# Minibinder design against a Collinsella PfkB domain protein

The target is a carbohydrate kinase PfkB domain-containing protein from Collinsella.

Target sequence: MPISFDFSDDSTDEYFEQIAPFVTYAFMPMGDASLEDIKSKLEWVKALGPQIVCASRGSKGSVAYDGENFYEQGIKPVAPEDLKDAMAAGDSLLTAFLVTYLSKQKAGEGGADAIRESLDFAASFAAETCKVEGSWGHPLVYEN

Starting binder: QRRFRFDDVLIPGDDDDLFYAAIRADGRVEFYRIRFDGKTITRERIPVSEAPPRLAAAYDGDPLAALR

Structure prediction before any mutation:
Amino acid sequence: MPISFDFSDDSTDEYFEQIAPFVTYAFMPMGDASLEDIKSKLEWVKALGPQIVCASRGSKGSVAYDGENFYEQGIKPVAPEDLKDAMAAGDSLLTAFLVTYLSKQKAGEGGADAIRESLDFAASFAAETCKVEGSWGHPLVYEN
Amino acid sequence: QRRFRFDDVLIPGDDDDLFYAAIRADGRVEFYRIRFDGKTITRERIPVSEAPPRLAAAYDGDPLAALR
């Protein structure tokens, strides 16, 4: 049974070593890190056990690693006047990635295309949730 | 050393549902059902009695139980 885990930004290496072996999809915030440091971290966490590891980068998007390829996904722009609430953007990103990727897996779609498409959808979903106050207090609706 | 503070776990249910547990800053655990119909994602807060037993048990006294 797949398990996903969103590590906090103050997670220690010991905590990663303790938890990641039981995790299928690992997420972590790395908004202040260079791409080089992100790729090194993702390689290290991937080696602990997860099938896919993903770093969120705030305004720089996200990076995923499946053990073979790194997948860089930029943000979907939101005009400053449309930005209402960025608090749930990270949770929205990981949730949308998981539901779409798991849905593709059930449909027999896999590999690099499934990861890229799920990251693209997740970026769109996260951008839409930023336009609505209190998104996680209400149903999250992605229309059109 | 905090264990599950601000960390979230999602696991699939029996029928296309995902279940989500969140640890709040005051240590309370909230459970949610997430549904995806191919277009729309919804999240509904649920009582612990509606969460998968292994997810509920992980946050009631054995935080690693859901991971095993």

Nothing here is measured in a lab: the structures and the effect of every change are computed.

## The binder's sheet

Trial 1, V9→I + L18→D + F36→Y in the binder, is predicted to improve binding. I9 rests on target F5, as valine did. D18 gives up leucine's contacts with target V99 and L102, but binder F19 takes them over. Y36 keeps target V99, T100 and S103 while losing F121, and binder D16 loses its salt bridge to target K106. The trial cannot apportion credit, and all three replacements enter the incumbent, the best design so far.

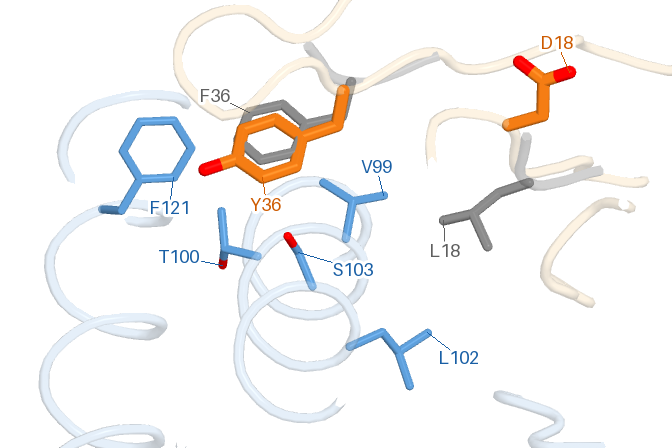
F36→Y and L18→D near target V99, L102 and S103, with old side chains gray, new ones orange and target residues blue. Only one of the repeated predictions is pictured each time, with dashes for its possible hydrogen bonds; some don't hold up in repeat predictions, and the text doesn't count them.

In trial 2, the calculations indicate that E30→R + R54→A is about neutral toward complex formation. R30 reaches target L140, where glutamate had no lasting contact, while A54 loses arginine's hold on target M1. The gain and loss may cancel, or neither may matter much. The incumbent stays.

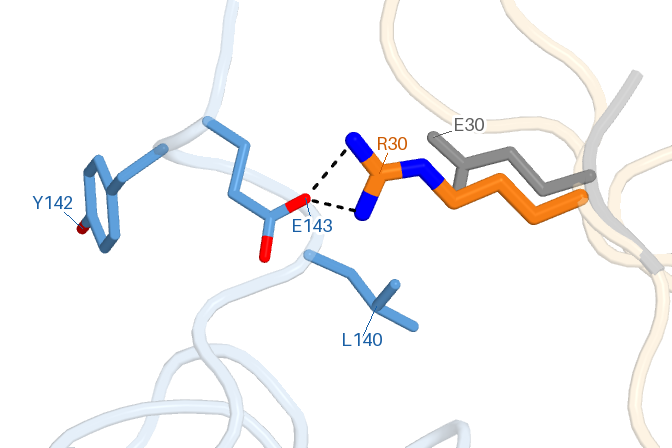
E30→R with target L140, Y142 and E143.

In trial 3, I9→V + R43→Y + R45→D weakens the predicted association relative to the incumbent. Beforehand, binder I9 lies on target F5, R43 on target W136, and R45 just grazes target Y142. The variant cannot be placed on the target with confidence, so there are no new contacts to explain the loss. It is dropped.

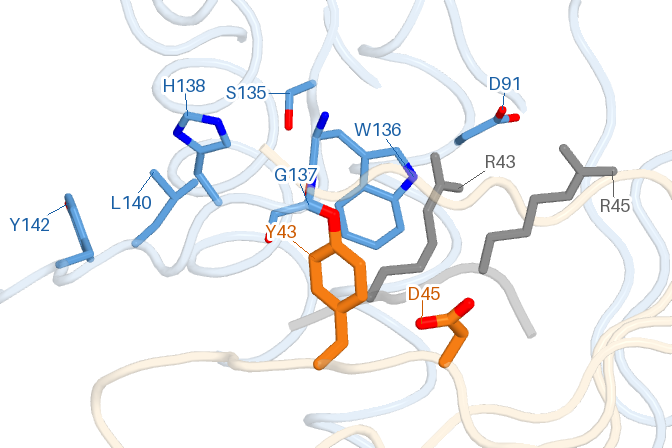
R43→Y and R45→D near target W136, G137, L140 and Y142.

## The loop and strand beside target F5

Per the model, R5→P + D8→S in trial 4 probably boosts affinity. Binder D8 sat close to target D6 and D91, acid against acid. Serine keeps the backbone hydrogen bond to D6 and plausibly relieves that repulsion. Binder P5 packs against target Y15 and hydrogen-bonds to it through the backbone, where arginine only brushed target S8. Either replacement could be responsible, and both are carried forward.

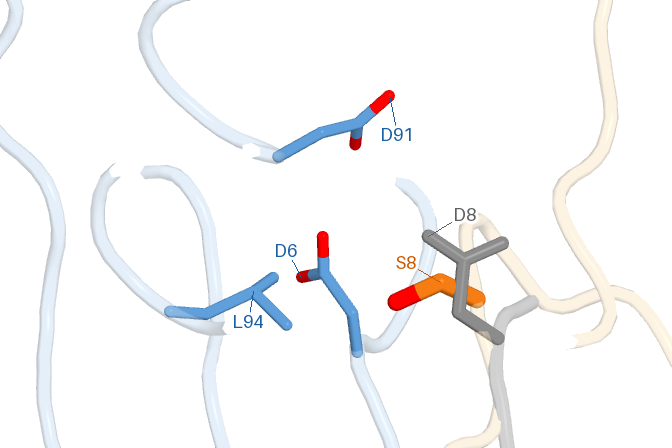
D8→S with target D6, D91 and L94.

Trial 5, I9→V alone, is expected to weaken binding. Both side chains contact target F5, so the difference is probably one of fit, with isoleucine's extra carbon covering the ring better. This suggests that I9 contributed in trial 1, and it stays.

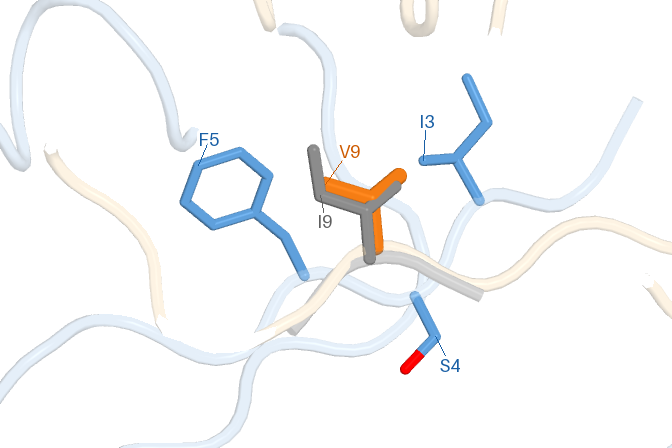
I9→V with target I3, S4 and F5.

In trial 6, the calculations indicate that F6→W strongly favors complex formation. Tryptophan lies on target F5, as phenylalanine did, but offers a broader ring. Next door, binder P5 trades its hydrogen bond to target Y15 for backbone bonds to target S8 and S11, and gains contact with target D10. The larger ring seems to seat the whole loop better. W6 joins the incumbent.

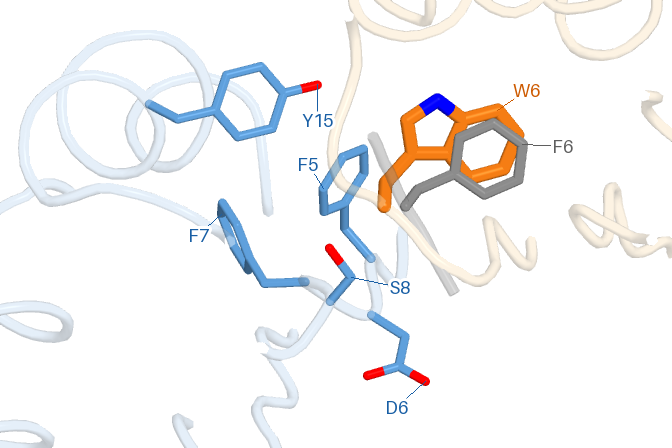
F6→W with target F5, F7, S8 and Y15.

## The helical face and its edges

In trial 7, P12→A + I41→L greatly weakens the modelled association. Alanine keeps little of proline's contact with target M1 and P2. L41 meets the same target residues as isoleucine, A96, V99, F121 and F125, and adds a backbone bond to target Y142. Farther off, binder P5 loses backbone bonds to target S8 and S11. Losing proline's packing and rigidity could explain the result, as could leucine's different branching. Neither is kept.

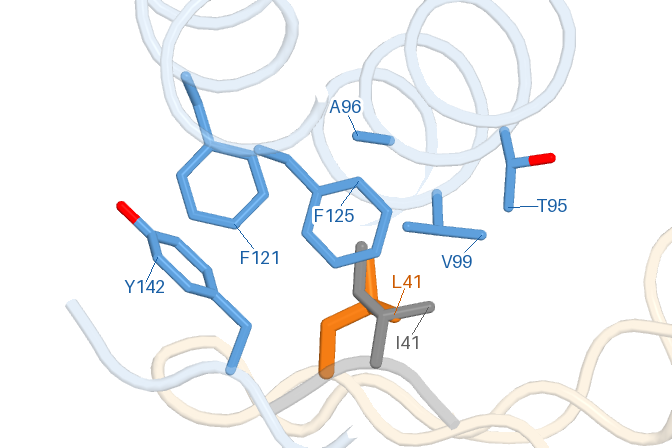
I41→L among target A96, V99, F121 and F125.

Per the model, W6→L + L10→Q in trial 8 probably lowers affinity sharply. L6 leaves target F5. Q10 retains the backbone bond to target S4 and hydrogen-bonds to target T95, but loses target L94 and sets a polar amide against target L98. The binder shifts, and its P5 loses bonds to the target loop. Both replacements plausibly cost hydrophobic packing, and both are discarded.

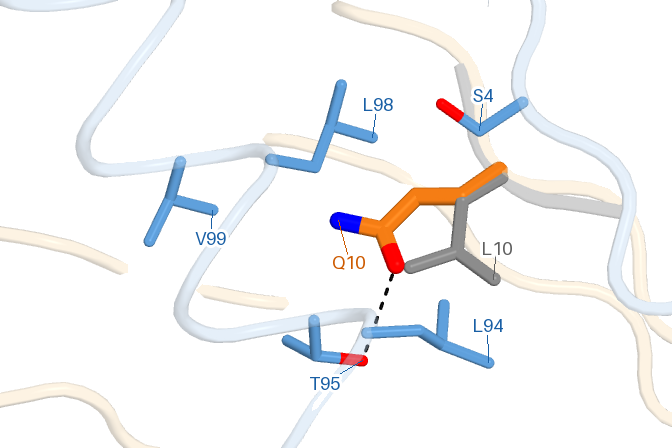
L10→Q with target S4, L94, T95 and L98.

Trial 9, K39→F + R54→N, is predicted to weaken binding. Lysine only skimmed target Y142, and phenylalanine finds no lasting partner. N54 keeps just a trace of arginine's contact with target M1. Since removing R54 was tolerated in trial 2, an unpartnered F39 may be the cost, but the contacts do not settle it. The incumbent stands.

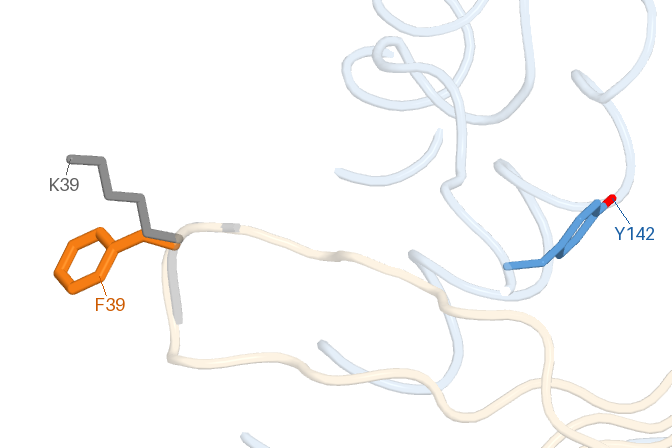
K39→F beside target Y142.

## The binder's loops and position 8

In trial 10, the calculations indicate that P5→K + L67→Q strongly disfavors complex formation. K5 forms a salt bridge with target D10 and stays against target Y15, but lacks proline's backbone bonds to target S8 and S11. Q67 still touches target I3 and F22, yet loses leucine's contacts with target F5 and I19. The salt bridge apparently cannot offset a looser loop, a polar group in a nonpolar patch, or both. The pair is dropped.

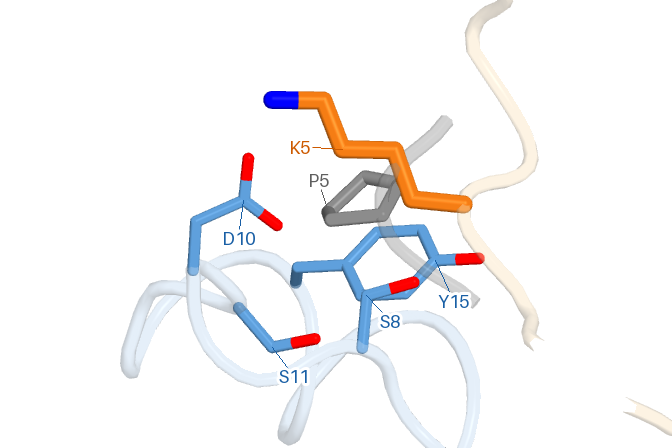
P5→K with target S8, D10, S11 and Y15.

In trial 11, S8→T + P63→T + R68→I leaves the predicted association far weaker than the incumbent's. T8 keeps the backbone bond to target D6 and adds a hydrogen bond to target D91. T63 still meets target F5, and I68 still meets target F22. These contacts do not account for the loss, and none of the three is retained.

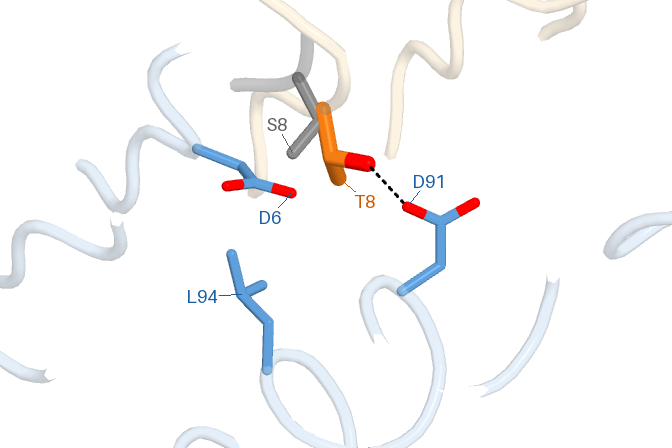
S8→T with target D6, D91 and L94.

Per the model, S8→I alone in trial 12 probably lowers affinity. Isoleucine adds packing against target D6, D91 and L94, but binder L10 loses L94 and binder P5 loses a backbone bond to target S8. A bulky nonpolar group may sit poorly between two carboxylates and crowd its neighbors. Serine stays.

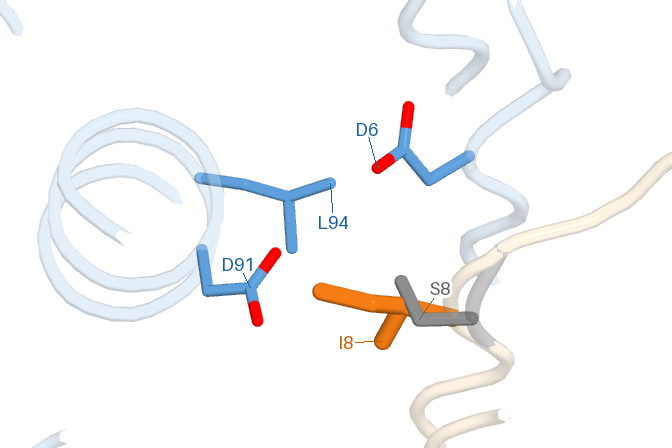
S8→I with target D6, D91 and L94.

Trial 13, S8→L + I9→T + K39→R, is expected to weaken binding greatly. L8 presses on target D91 and L94, while the smaller, more polar T9 nearly lets go of target F5. R39, like lysine, hardly reaches target Y142. The outcome fits the separate losses in trials 5 and 12, though the shares here are unknown. The incumbent is unchanged.

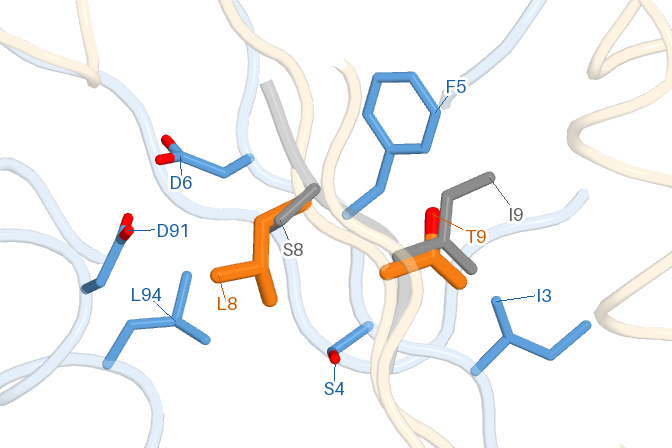
S8→L and I9→T with target F5, D6, D91 and L94.

In trial 14, the calculations indicate that R2→S + W6→Y + L64→D heavily disfavors complex formation. S2 loses arginine's salt bridge to target D10 and hydrogen bond to target S8. D64 largely withdraws from target I19, an unsuitable partner for a charge. Y6 remains on target F5, but binder P5 loses a backbone bond to target S8 that arrived with tryptophan. Any of the three could contribute, and all are dropped.

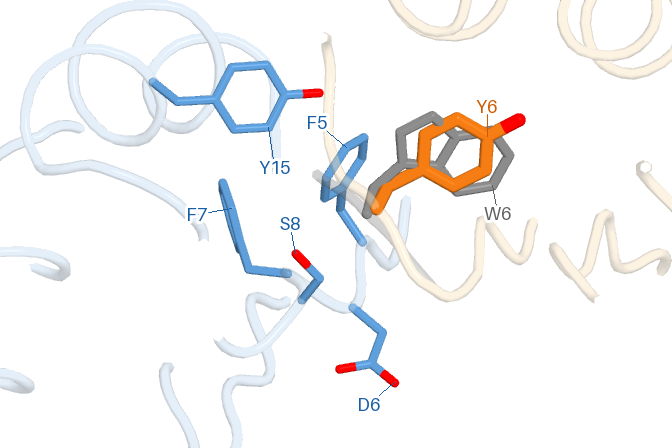
W6→Y with target F5, F7, S8 and Y15.

## The binder's tail, fourth strand and rim

In trial 15, A66→R alone greatly weakens the modelled association. Alanine scarcely touched target I3, and arginine makes no lasting contact. The harm appears to be indirect: neighboring binder L67 loses target F5, I19 and F22, as though the long, charged side chain displaces the tail. A66 stays.

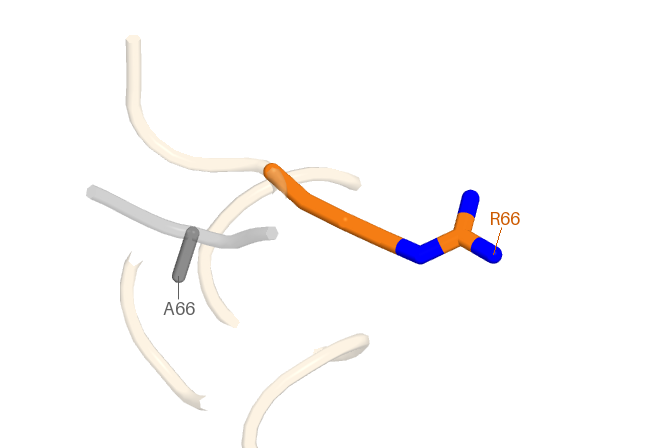
A66→R, with no target residue close enough to be drawn.

Per the model, I41→G in trial 16 probably lowers affinity steeply. Without a side chain, the position loses all its packing on target A96, V99, F121 and F125. A backbone bond to target Y142 appears, as with leucine, but does not compensate. This single replacement points to I41 as a hydrophobic anchor, although glycine may also loosen the strand. I41 is retained.

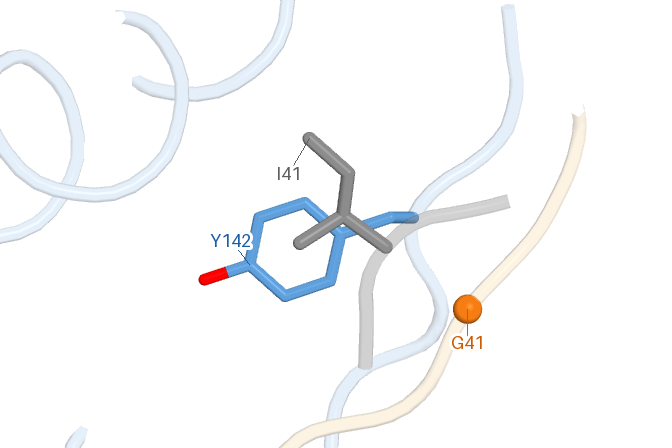
I41→G near target Y142, with the old binder laid onto the new pose.

Trial 17, P5→R + S8→I + I23→L, is predicted to weaken binding greatly. R5 keeps much of proline's contact with the target loop and adds a salt bridge to target D10. I8 again lies against target D6, D91 and L94, and L23 just brushes target D91 and W136, where isoleucine had no partner. The loss exceeds that of S8→I alone, perhaps because proline no longer stiffens the loop, though L23 may share the blame. Nothing is carried forward.

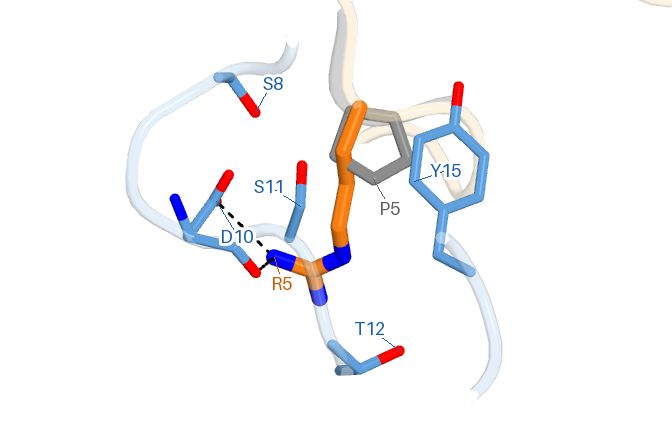
P5→R with target S8, D10, S11 and Y15.

In trial 18, the calculations indicate that F4→Y + P12→Y + R43→I strongly disfavors complex formation. Position 4 remains marginal at target Y15. Y12 abandons target M1 and P2 for a hydrogen bond to target K106. I43 packs on target F125 and W136 but cannot make arginine's hydrogen bond to the W136 backbone. Either of these exchanges could be costly, and the incumbent holds.

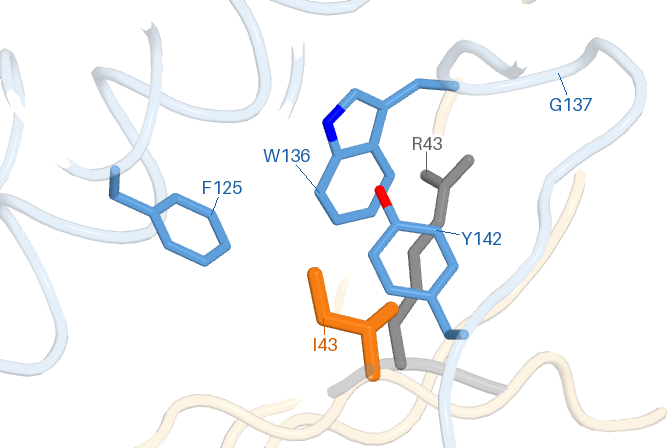
R43→I with target F125, W136, G137 and Y142.

## What the target wants

The best design comes from trial 6. It carries R5→P + F6→W + D8→S + V9→I + L18→D + F36→Y and is predicted to bind far better than the start, with a confidently modelled interface.

Final binder: QRRFPWDSILIPGDDDDDFYAAIRADGRVEFYRIRYDGKTITRERIPVSEAPPRLAAAYDGDPLAALR

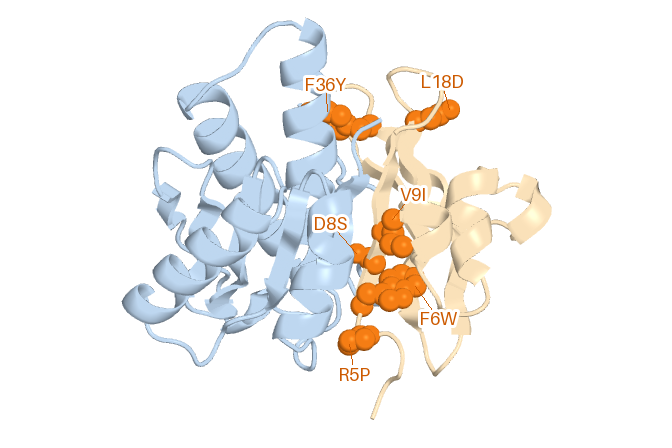
The final complex, with the target pale blue, the binder pale orange and side chains that differ from the start as orange spheres.

The predictions favor a binder strand that pairs with the backbone of target S4 and D6, flanked by close nonpolar packing. Single replacements give the firmest guidance: tryptophan at binder position 6 and isoleucine at 9 against target F5, isoleucine at 41 against target A96, V99, F121 and F125, serine over isoleucine at 8 beside the target's acids, and alanine over arginine at 66.

Combined replacements suggest, less firmly, keeping rigid prolines at binder positions 5 and 12, leucines at 10, 64 and 67, and arginines at 2 and 43 for their bonds to target D10 and W136. Binder F19 and Y36 cover target V99, though neither is tested alone.

The predictions argue against bulk, and probably negative charge, at binder position 8, against polar groups on the hydrophobic patches, and against changes that pull binder L67 off the target. They favor preserving the existing packing and backbone pairing over trading either for one more salt bridge or hydrogen bond.